# Reading an antibody interface with YaaA, residue by residue

Our target is the bacterial S4 domain-containing protein YaaA: MTKINTDYITLGQLLKIENIVGSGGEVKLIINSLDILVNGVKENRRGRKLYPNDLIEINGQKFTIEK

Our starting binder is an antibody Fv, with heavy and light variable domains: VH: QVQLVQSGAEVKKPGASVKVSCKASGYTSFYYKFNWMRQAPGQGLEWMGWILDFRGWTTYADKFQGRVTFTLDTSISTAYMELSRLRSDDTAVYYCARGKNPRTNSLDYWGQGTLVTVSS VL: DVVMTQSPLSLPVTLGQPASISCRSSQSLLLSSGILYLHWYLQKPGQSPQLLIYLASNRASGVPDRFSGSGSGTDFTLKISRVEAEDVGVYYCMQALYVSRTFGQGTKLEIK

Structure prediction before any mutation:
């Protein structure tokens, strides 16, 4: 469960918030090597917007967005 | 071009462990998944899991969970697969493979295979 | 896990004739972008598997243009327009959309 205080966060921001990466530069290096589904749809764009109640799977690990 | 070279054939007794190596040449700076498959004699390909060259992230097929461990030694560009508590039905050729483009999840480069024979 | 079902499992073909292999997925492999996460491999006798077709329809480097792939959602086809002797082996489909990759059972192509 990832809590946000904005209307949305990006996929790149989720990777940083969840400590999967340490920086935005690291996002660019690794994102295409991760198996990412957003609500069951394959996604690798770091700018993809994620909203409350979205389900994100990263290499089989599940994350949900909660405001 | 990337080449994957695996360690030689092994003969093991039931209950033992085996560790197969997979050395990559022509390694690039992009993070890749090293996949492991096996093929029992006369049977089809079976995916065992992968390890990502980032934080040691691993995924194992449910069938092997608890018996298989993947590791990487990035200093020598070598992936390892260790399978424990071997049974006779673990007799197979074990393959490592990885992609050319990580976005596709395709397996473009394959090792030559390592025969592991488990017999008493 | 996603189940991949190939048909036929044994495919005897006369040299120079076309061949067609089907692969069906228990779940859709189609993304909203139109991308299909289905790959085809050939394992020639005594060799490691080699990639033939990736993302349903793209030939891997060095693969002759007599090989083609197509598909939709759950149903995929590999076609060989004219079978040659070096095409003998076992053909596998593999889904790569879900984190646990799965292979079809294999289709053994033989020259009759």
């Amino acid at each position: 469960m990832t809590k946000i205080n904005t209307d949305y966060i990006t996929l790149g921001q989720l990777l940083k918030i969840e400590n999967i990466v340490g920086s935005g530069g690291e996002v660019k290096l690794i994102i295409n090597s991760l198996d990412i589904l957003v609500n069951g749809v394959k996604e690798n764009r770091r700018g993809r917007k994620l909203y409350p109640n979205d389900l994100i799977e990263i290499n089989g690990q599940k994350f949900t967005i909660e405001k | 071009q990337v080449q994957l070279v695996q360690s030689g054939a092994e003969v093991k007794k039931p209950g033992a462990s085996v560790k197969v190596s997979c050395k990559a040449s022509g390694y690039t700076s992009f993070y890749y998944k090293f996949n492991w498959m096996r093929q029992a004699p006369g049977q089809g390909l079976e995916w065992m899991g992968w390890i990502l060259d980032f934080r040691g992230w691993t995924t194992y097929a449910d069938k092997f969970q608890g018996r298989v461990t993947f590791t990487l030694d990035t200093s020598i560009s070598t992936a390892y697969m260790e399978l424990s508590r071997l049974r006779s039905d673990d007799t197979a050729v074990y393959y490592c493979a990885r992609g050319k483009n990580p976005r596709t999840n395709s397996l473009d480069y394959w090792g030559q295979g390592t025969l592991v024979t488990v017999s008493s | 896990d996603v189940v991949m079902t190939q048909s036929p499992l044994s495919l005897p073909v006369t040299l120079g004739q076309p061949a067609s292999i089907s692969c069906r997925s228990s779940q859709s492999l189609l993304l909203s972008s139109g991308i299909l996460y289905l790959h085809w491999y050939l394992q020639k006798p005594g060799q490691s598997p080699q990639l033939l077709i990736y993302l349903a329809s793209n030939r891997a480097s060095g693969v002759p243009d007599r090989f083609s792939g197509s598909g939709s959602g759950t149903d995929f086809t590999l076609k060989i327009s004219r079978v040659e002797a070096e095409d003998v082996g076992v053909y596998y489909c593999m889904q790569a959309l879900y984190v646990s990759r799965t292979f079809g059972q294999g289709t053994k192509l033989e020259i009759k």

Let's look at the site, numbering each chain sequentially rather than by an antibody convention. The heavy chain meets target loop residues N19 to V21 and a helix carrying target L29, I30, N32 and S33. The light chain reaches target K42, and both chains converge on target D35 and N59.

Every structure and binding outcome here comes from computation, not measurement. We compare each variant with the best design so far, which we call the template.

## 1. Heavy R55->G

Heavy R55->G is predicted to leave the binder holding the target less tightly. In CDR-H2, the arginine hydrogen-bonds to the backbone of target N19 and I20 and rests against I20. Glycine has no side chain to do either job, which may explain the loss, although the variant cannot be placed reliably. We keep arginine.

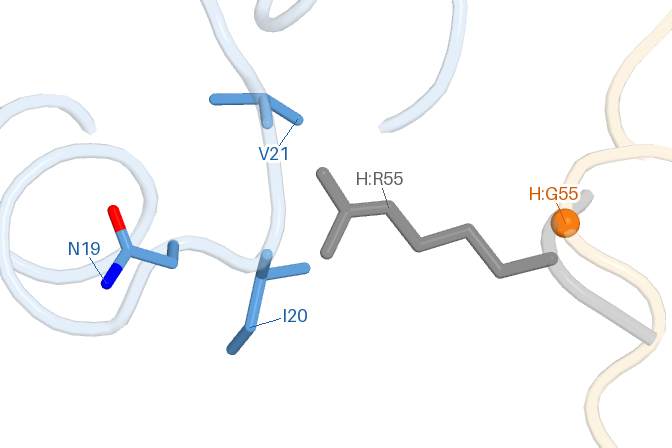
Heavy R55->G is overlaid on the template's pose near target N19, I20 and V21, with the old side chain gray, the new residue orange and the target blue. Throughout, dashed lines are the polar contacts of just the one model drawn; a bond that most other predictions lack is treated as absent in the text.

## 2. Heavy P102->N

The heavy P102->N variant is computed to bind less tightly than the template. This CDR-H3 proline lies against target N32 and S33, and we have no dependable picture of its replacement. Proline restricts the backbone, so asparagine may cost the loop both shape and fit. Proline stays.

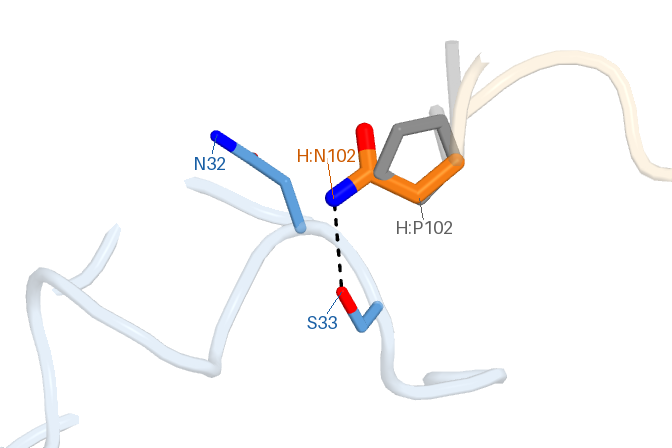
Heavy P102->N is shown beside target N32 and S33.

## 3. Heavy R103->F

When heavy R103->F is modeled, the complex is destabilized. The arginine, also in CDR-H3, leans on target N32 and hydrogen-bonds to it. Where phenylalanine would sit is uncertain, but its ring cannot supply that bond and plausibly suits this polar spot poorly. We retain arginine.

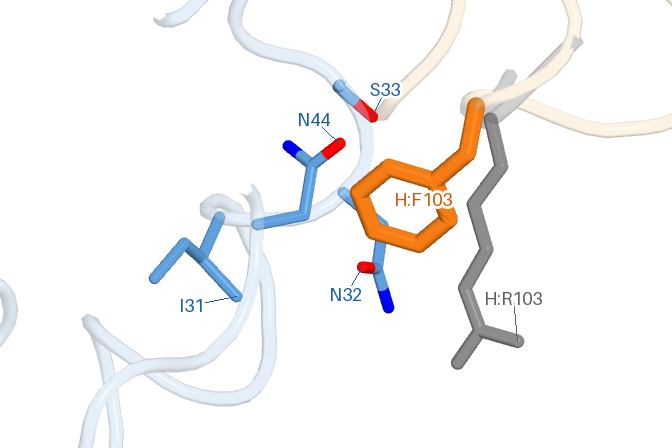
Heavy R103->F is overlaid on the template's pose near target I31, N32, S33 and N44.

## 4. Light Y37->Q

If we introduce light Y37->Q, we expect roughly steady binding. The CDR-L1 tyrosine touches target K42, while the glutamine's placement is unresolved. The ring seems dispensable in this template, though the contacts cannot tell us why. With nothing gained, we keep tyrosine.

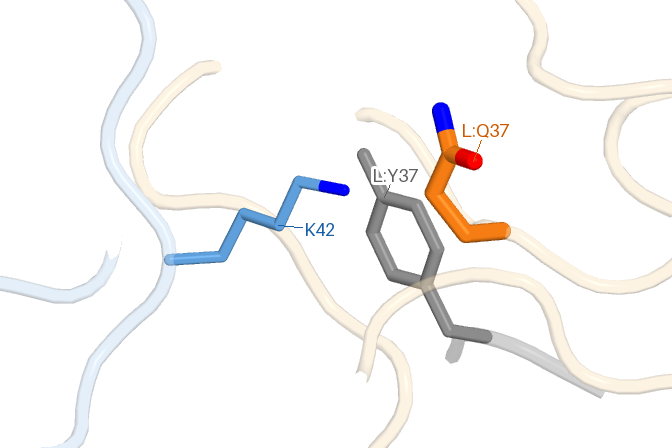
Light Y37->Q is shown beside target K42.

## 5. Light L31->S

Given light L31->S, the binder is predicted to bind far better. Leucine and serine both touch target K42 from CDR-L1, so look next door. Light S32 now hydrogen-bonds to target E43 and to the backbone of target K42, including a backbone-to-backbone link. Meanwhile, heavy P102 loses touch with target N32.

The smaller, polar serine probably lets the two loops approach closely enough to pair their backbones. This variant becomes the template.

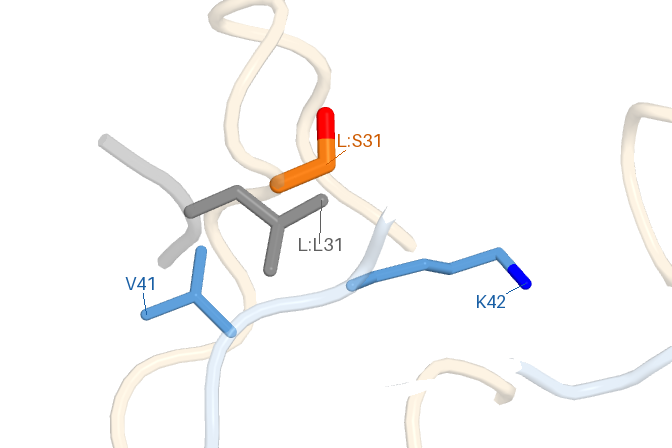
Light L31->S is shown beside target V41 and K42.

## 6. Light L97->Y

Light L97->Y is predicted to leave the binder holding the target far more tightly. In CDR-L3, leucine sits against target L37 and K42. Tyrosine keeps those contacts, reaches target V41 and hydrogen-bonds to the backbone of target G40 and K42. Its own backbone also bonds to that lysine.

A broad ring with a polar tip appears to suit a patch offering both nonpolar surface and exposed backbone. We carry tyrosine forward.

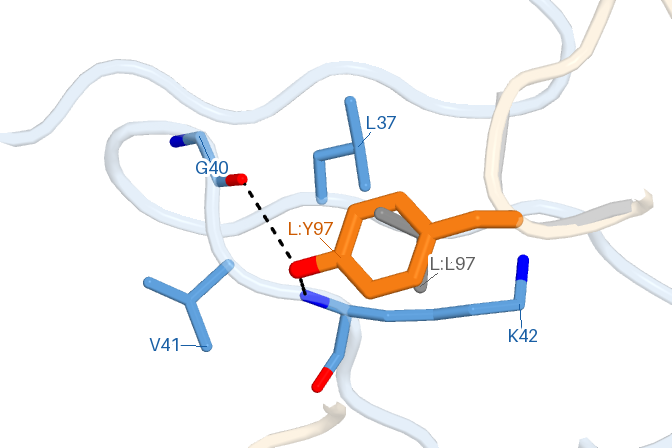
Light L97->Y is shown with target L37, G40, V41 and K42.

## 7. Heavy K33->V

The heavy K33->V variant is computed to bind far less tightly than the template. From CDR-H1, lysine forms a salt bridge with target D35 and a hydrogen bond to the backbone of target S33. The variant has no trustworthy pose, but a short, uncharged valine could replace neither interaction, which probably accounts for the drop. Lysine stays.

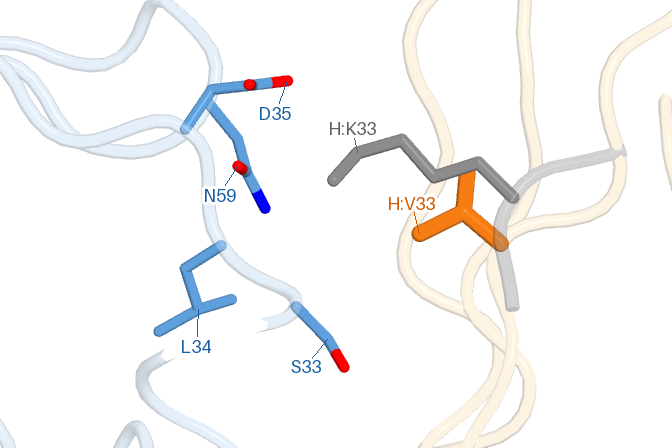
Heavy K33->V is shown with target S33, L34, D35 and N59.

## 8. Light R101->V

When we model light R101->V, the complex becomes less stable. This CDR-L3 arginine also forms a salt bridge with target D35, whereas valine finds no lasting contact. Heavy Y31 picks up contact with target L29, apparently too little to compensate. The target's aspartate seems to favor a positive partner from each chain, and we keep arginine.

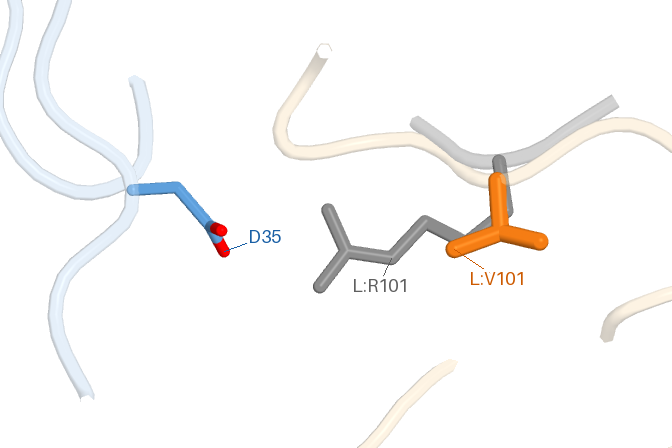
Light R101->V is shown beside target D35.

## 9. Heavy D53->P

If we introduce heavy D53->P, predicted binding stays about level. Neither residue makes steady contact with the target from this CDR-H2 position, which may be why such different chemistry is tolerated. Heavy Y31 again gains contact with target L29 without a clear benefit. The template is unchanged.

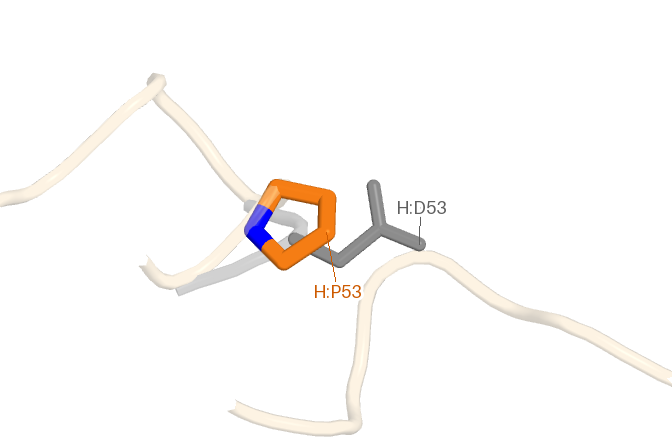
Heavy D53->P is shown with no target residue close enough to draw.

## 10. Heavy F54->S

If the binder is given heavy F54->S, we expect it to bind far worse. In the template, this CDR-H2 ring rests on target I30, while serine makes no persistent contact. The likely cost is uncovering a hydrophobic part of the helix that a small polar side chain cannot shield from water. We keep phenylalanine.

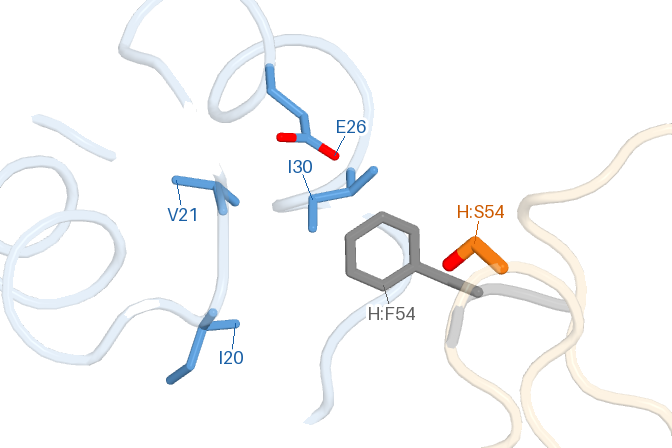
Heavy F54->S is shown with target I20, V21, E26 and I30.

## 11. Light Y97->D

Light Y97->D is predicted to loosen the binder's hold. Aspartate still touches target K42, but the tyrosine's hydrogen bonds are gone, along with its contacts to target L37 and V41. You might expect a salt bridge with the lysine, yet none appears. Negative charge seems a poor substitute for the ring's reach, so tyrosine stays.

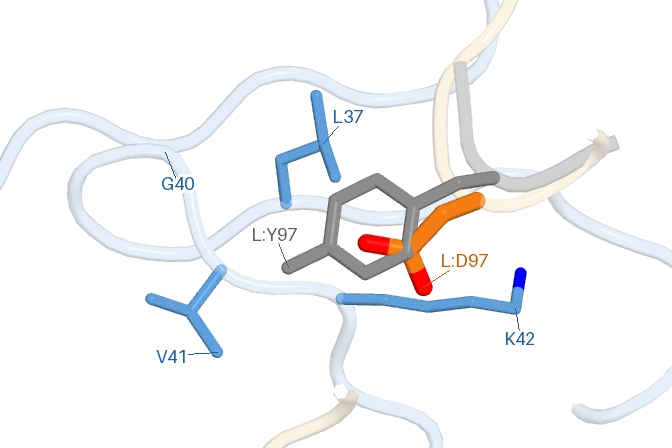
Light Y97->D is shown with target L37, G40, V41 and K42.

## 12. Light I35->D

The light I35->D variant is computed to bind more tightly than the template. Neither residue at this CDR-L1 position steadily touches the target, so the contacts do not explain the gain. An effect on loop shape or longer-range electrostatics is possible, but that is conjecture. We take this variant as the template.

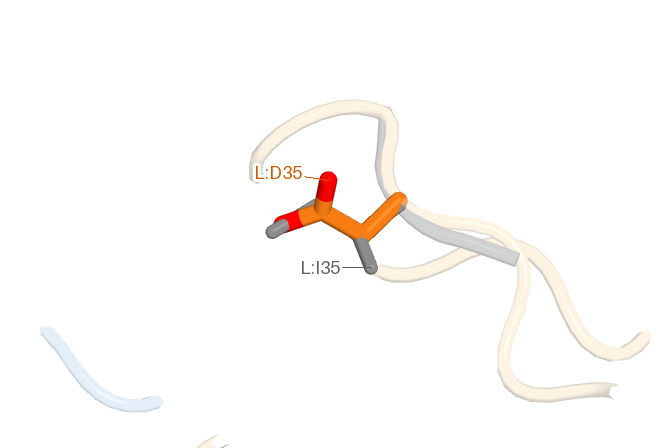
Light I35->D is shown with no target residue close enough to draw.

## 13. Heavy L52->M

When heavy L52->M is modeled, the complex is essentially unaffected. In CDR-H2, leucine only grazes target S33, L34 and N59, while methionine settles against target I30, S33 and L34. Perhaps the cost of ordering a flexible side chain offsets the closer fit. We stay with leucine.

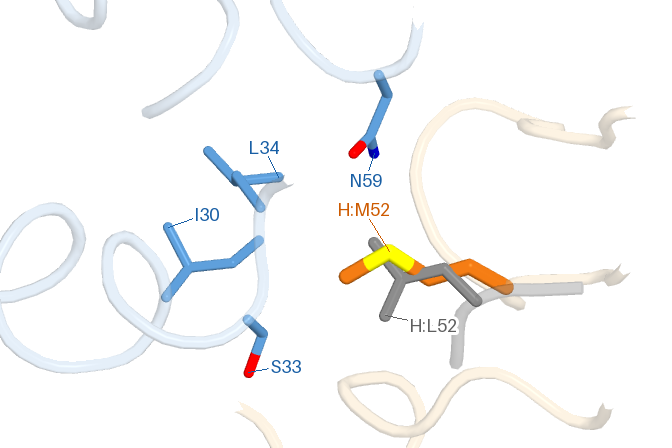
Heavy L52->M is shown with target I30, S33, L34 and N59.

## 14. Light V99->T

If we introduce light V99->T, we expect much the same binding. The CDR-L3 valine contacts target D35 and N59. Threonine, similar in shape, keeps the N59 contact, gives up D35 and hydrogen-bonds to the backbone of target G60. That looks like an even trade, and valine stays.

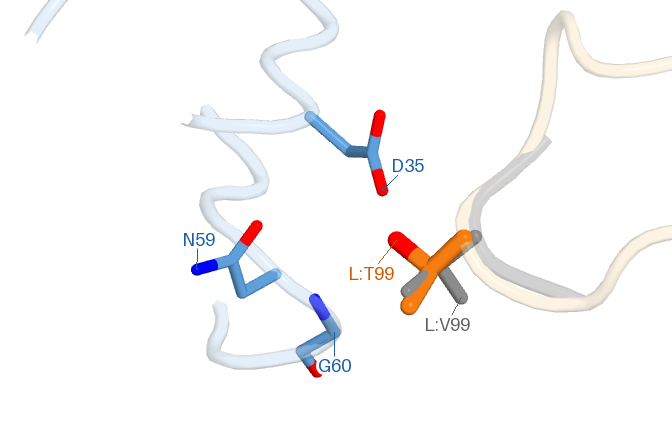
Light V99->T is shown with target D35, N59 and G60.

## 15. Heavy R55->K

Given heavy R55->K, the binder is predicted to bind about as well as before. Here arginine hydrogen-bonds to the backbone of target N19 and lies against target I20, while lysine bonds to the backbone of both. Set beside the glycine result, this suggests that either long, positive hydrogen-bond donor will serve. We keep arginine.

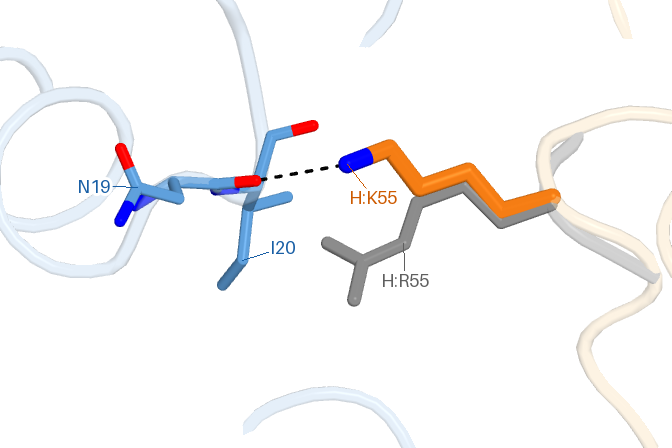
Heavy R55->K is shown beside target N19 and I20.

## 16. Heavy W57->N

Heavy W57->N is predicted to weaken the binder's grip. The CDR-H2 tryptophan spans target I20, I58 and N59, whereas asparagine merely brushes N59. Heavy F54 also loses contact with target I20, although heavy R55 gains a salt bridge to target E26. The new charge pair apparently cannot repay the lost hydrophobic contact, so we keep tryptophan.

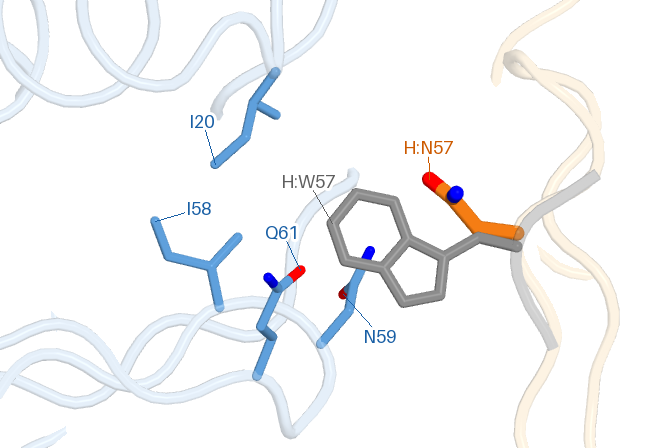
Heavy W57->N is shown with target I20, I58, N59 and Q61.

## 17. Light Y97->L

The light Y97->L variant is computed to bind less tightly than the template. Restoring leucine preserves contact with target L37 and K42, but gives up target V41 and the hydrogen bonds to target G40 and K42. This supports the idea that nonpolar contact alone does only part of the tyrosine's job. Tyrosine stays.

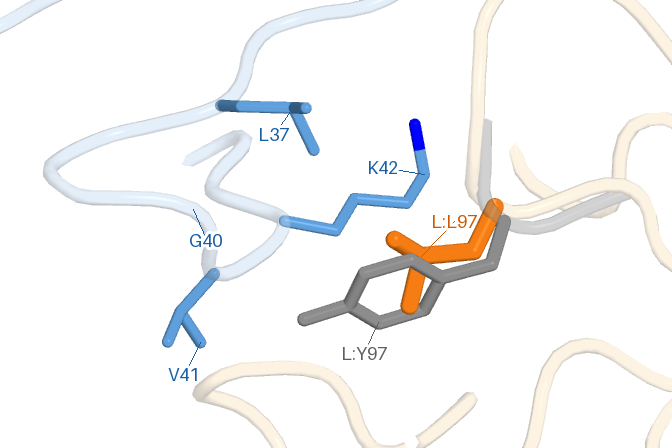
Light Y97->L is shown with target L37, G40, V41 and K42.

## What this target asks of a binder

The best design overall carries light L31->S, L97->Y and I35->D: VH: QVQLVQSGAEVKKPGASVKVSCKASGYTSFYYKFNWMRQAPGQGLEWMGWILDFRGWTTYADKFQGRVTFTLDTSISTAYMELSRLRSDDTAVYYCARGKNPRTNSLDYWGQGTLVTVSS VL: DVVMTQSPLSLPVTLGQPASISCRSSQSLLSSSGDLYLHWYLQKPGQSPQLLIYLASNRASGVPDRFSGSGSGTDFTLKISRVEAEDVGVYYCMQAYYVSRTFGQGTKLEIK

It is predicted to bind far better than the starting Fv, and its interface is modeled with confidence.

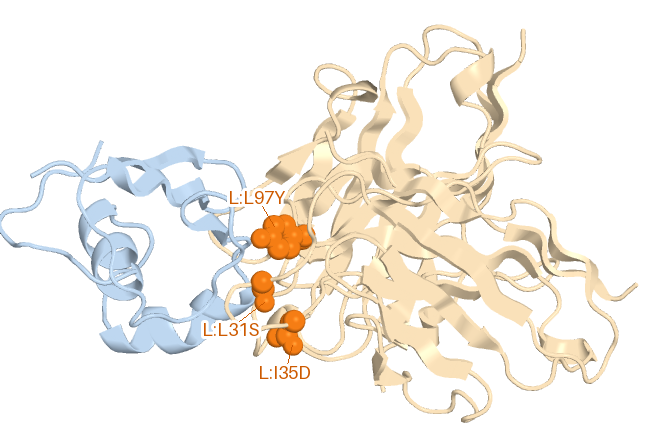
The final complex shows the target in pale blue and the binder in pale orange, with side chains that differ from the start as orange spheres.

Along the target loop from G40 to E43, the predictions favor close backbone hydrogen bonding. That means tyrosine at light 97, in preference to leucine or aspartate, and a small serine at light 31, which seems to let light S32 engage. They also favor aspartate at light 35, for reasons the contacts leave open.

Around target D35, they favor positive side chains at heavy 33 and light 101. Over target I20, I30 and I58, they favor the aromatic rings of heavy F54 and W57. Heavy 55 does well with arginine or lysine reaching the target's backbone, while heavy P102 and R103 suit the helix at target N32 and S33.

The mutations tried at heavy 52 and 53 and light 37 and 99 make little predicted difference. What the predictions warn against is removing the positive partners of target D35, trading away those CDR-H3 contacts, or shrinking the side chains at heavy 54, 55 and 57 and light 97.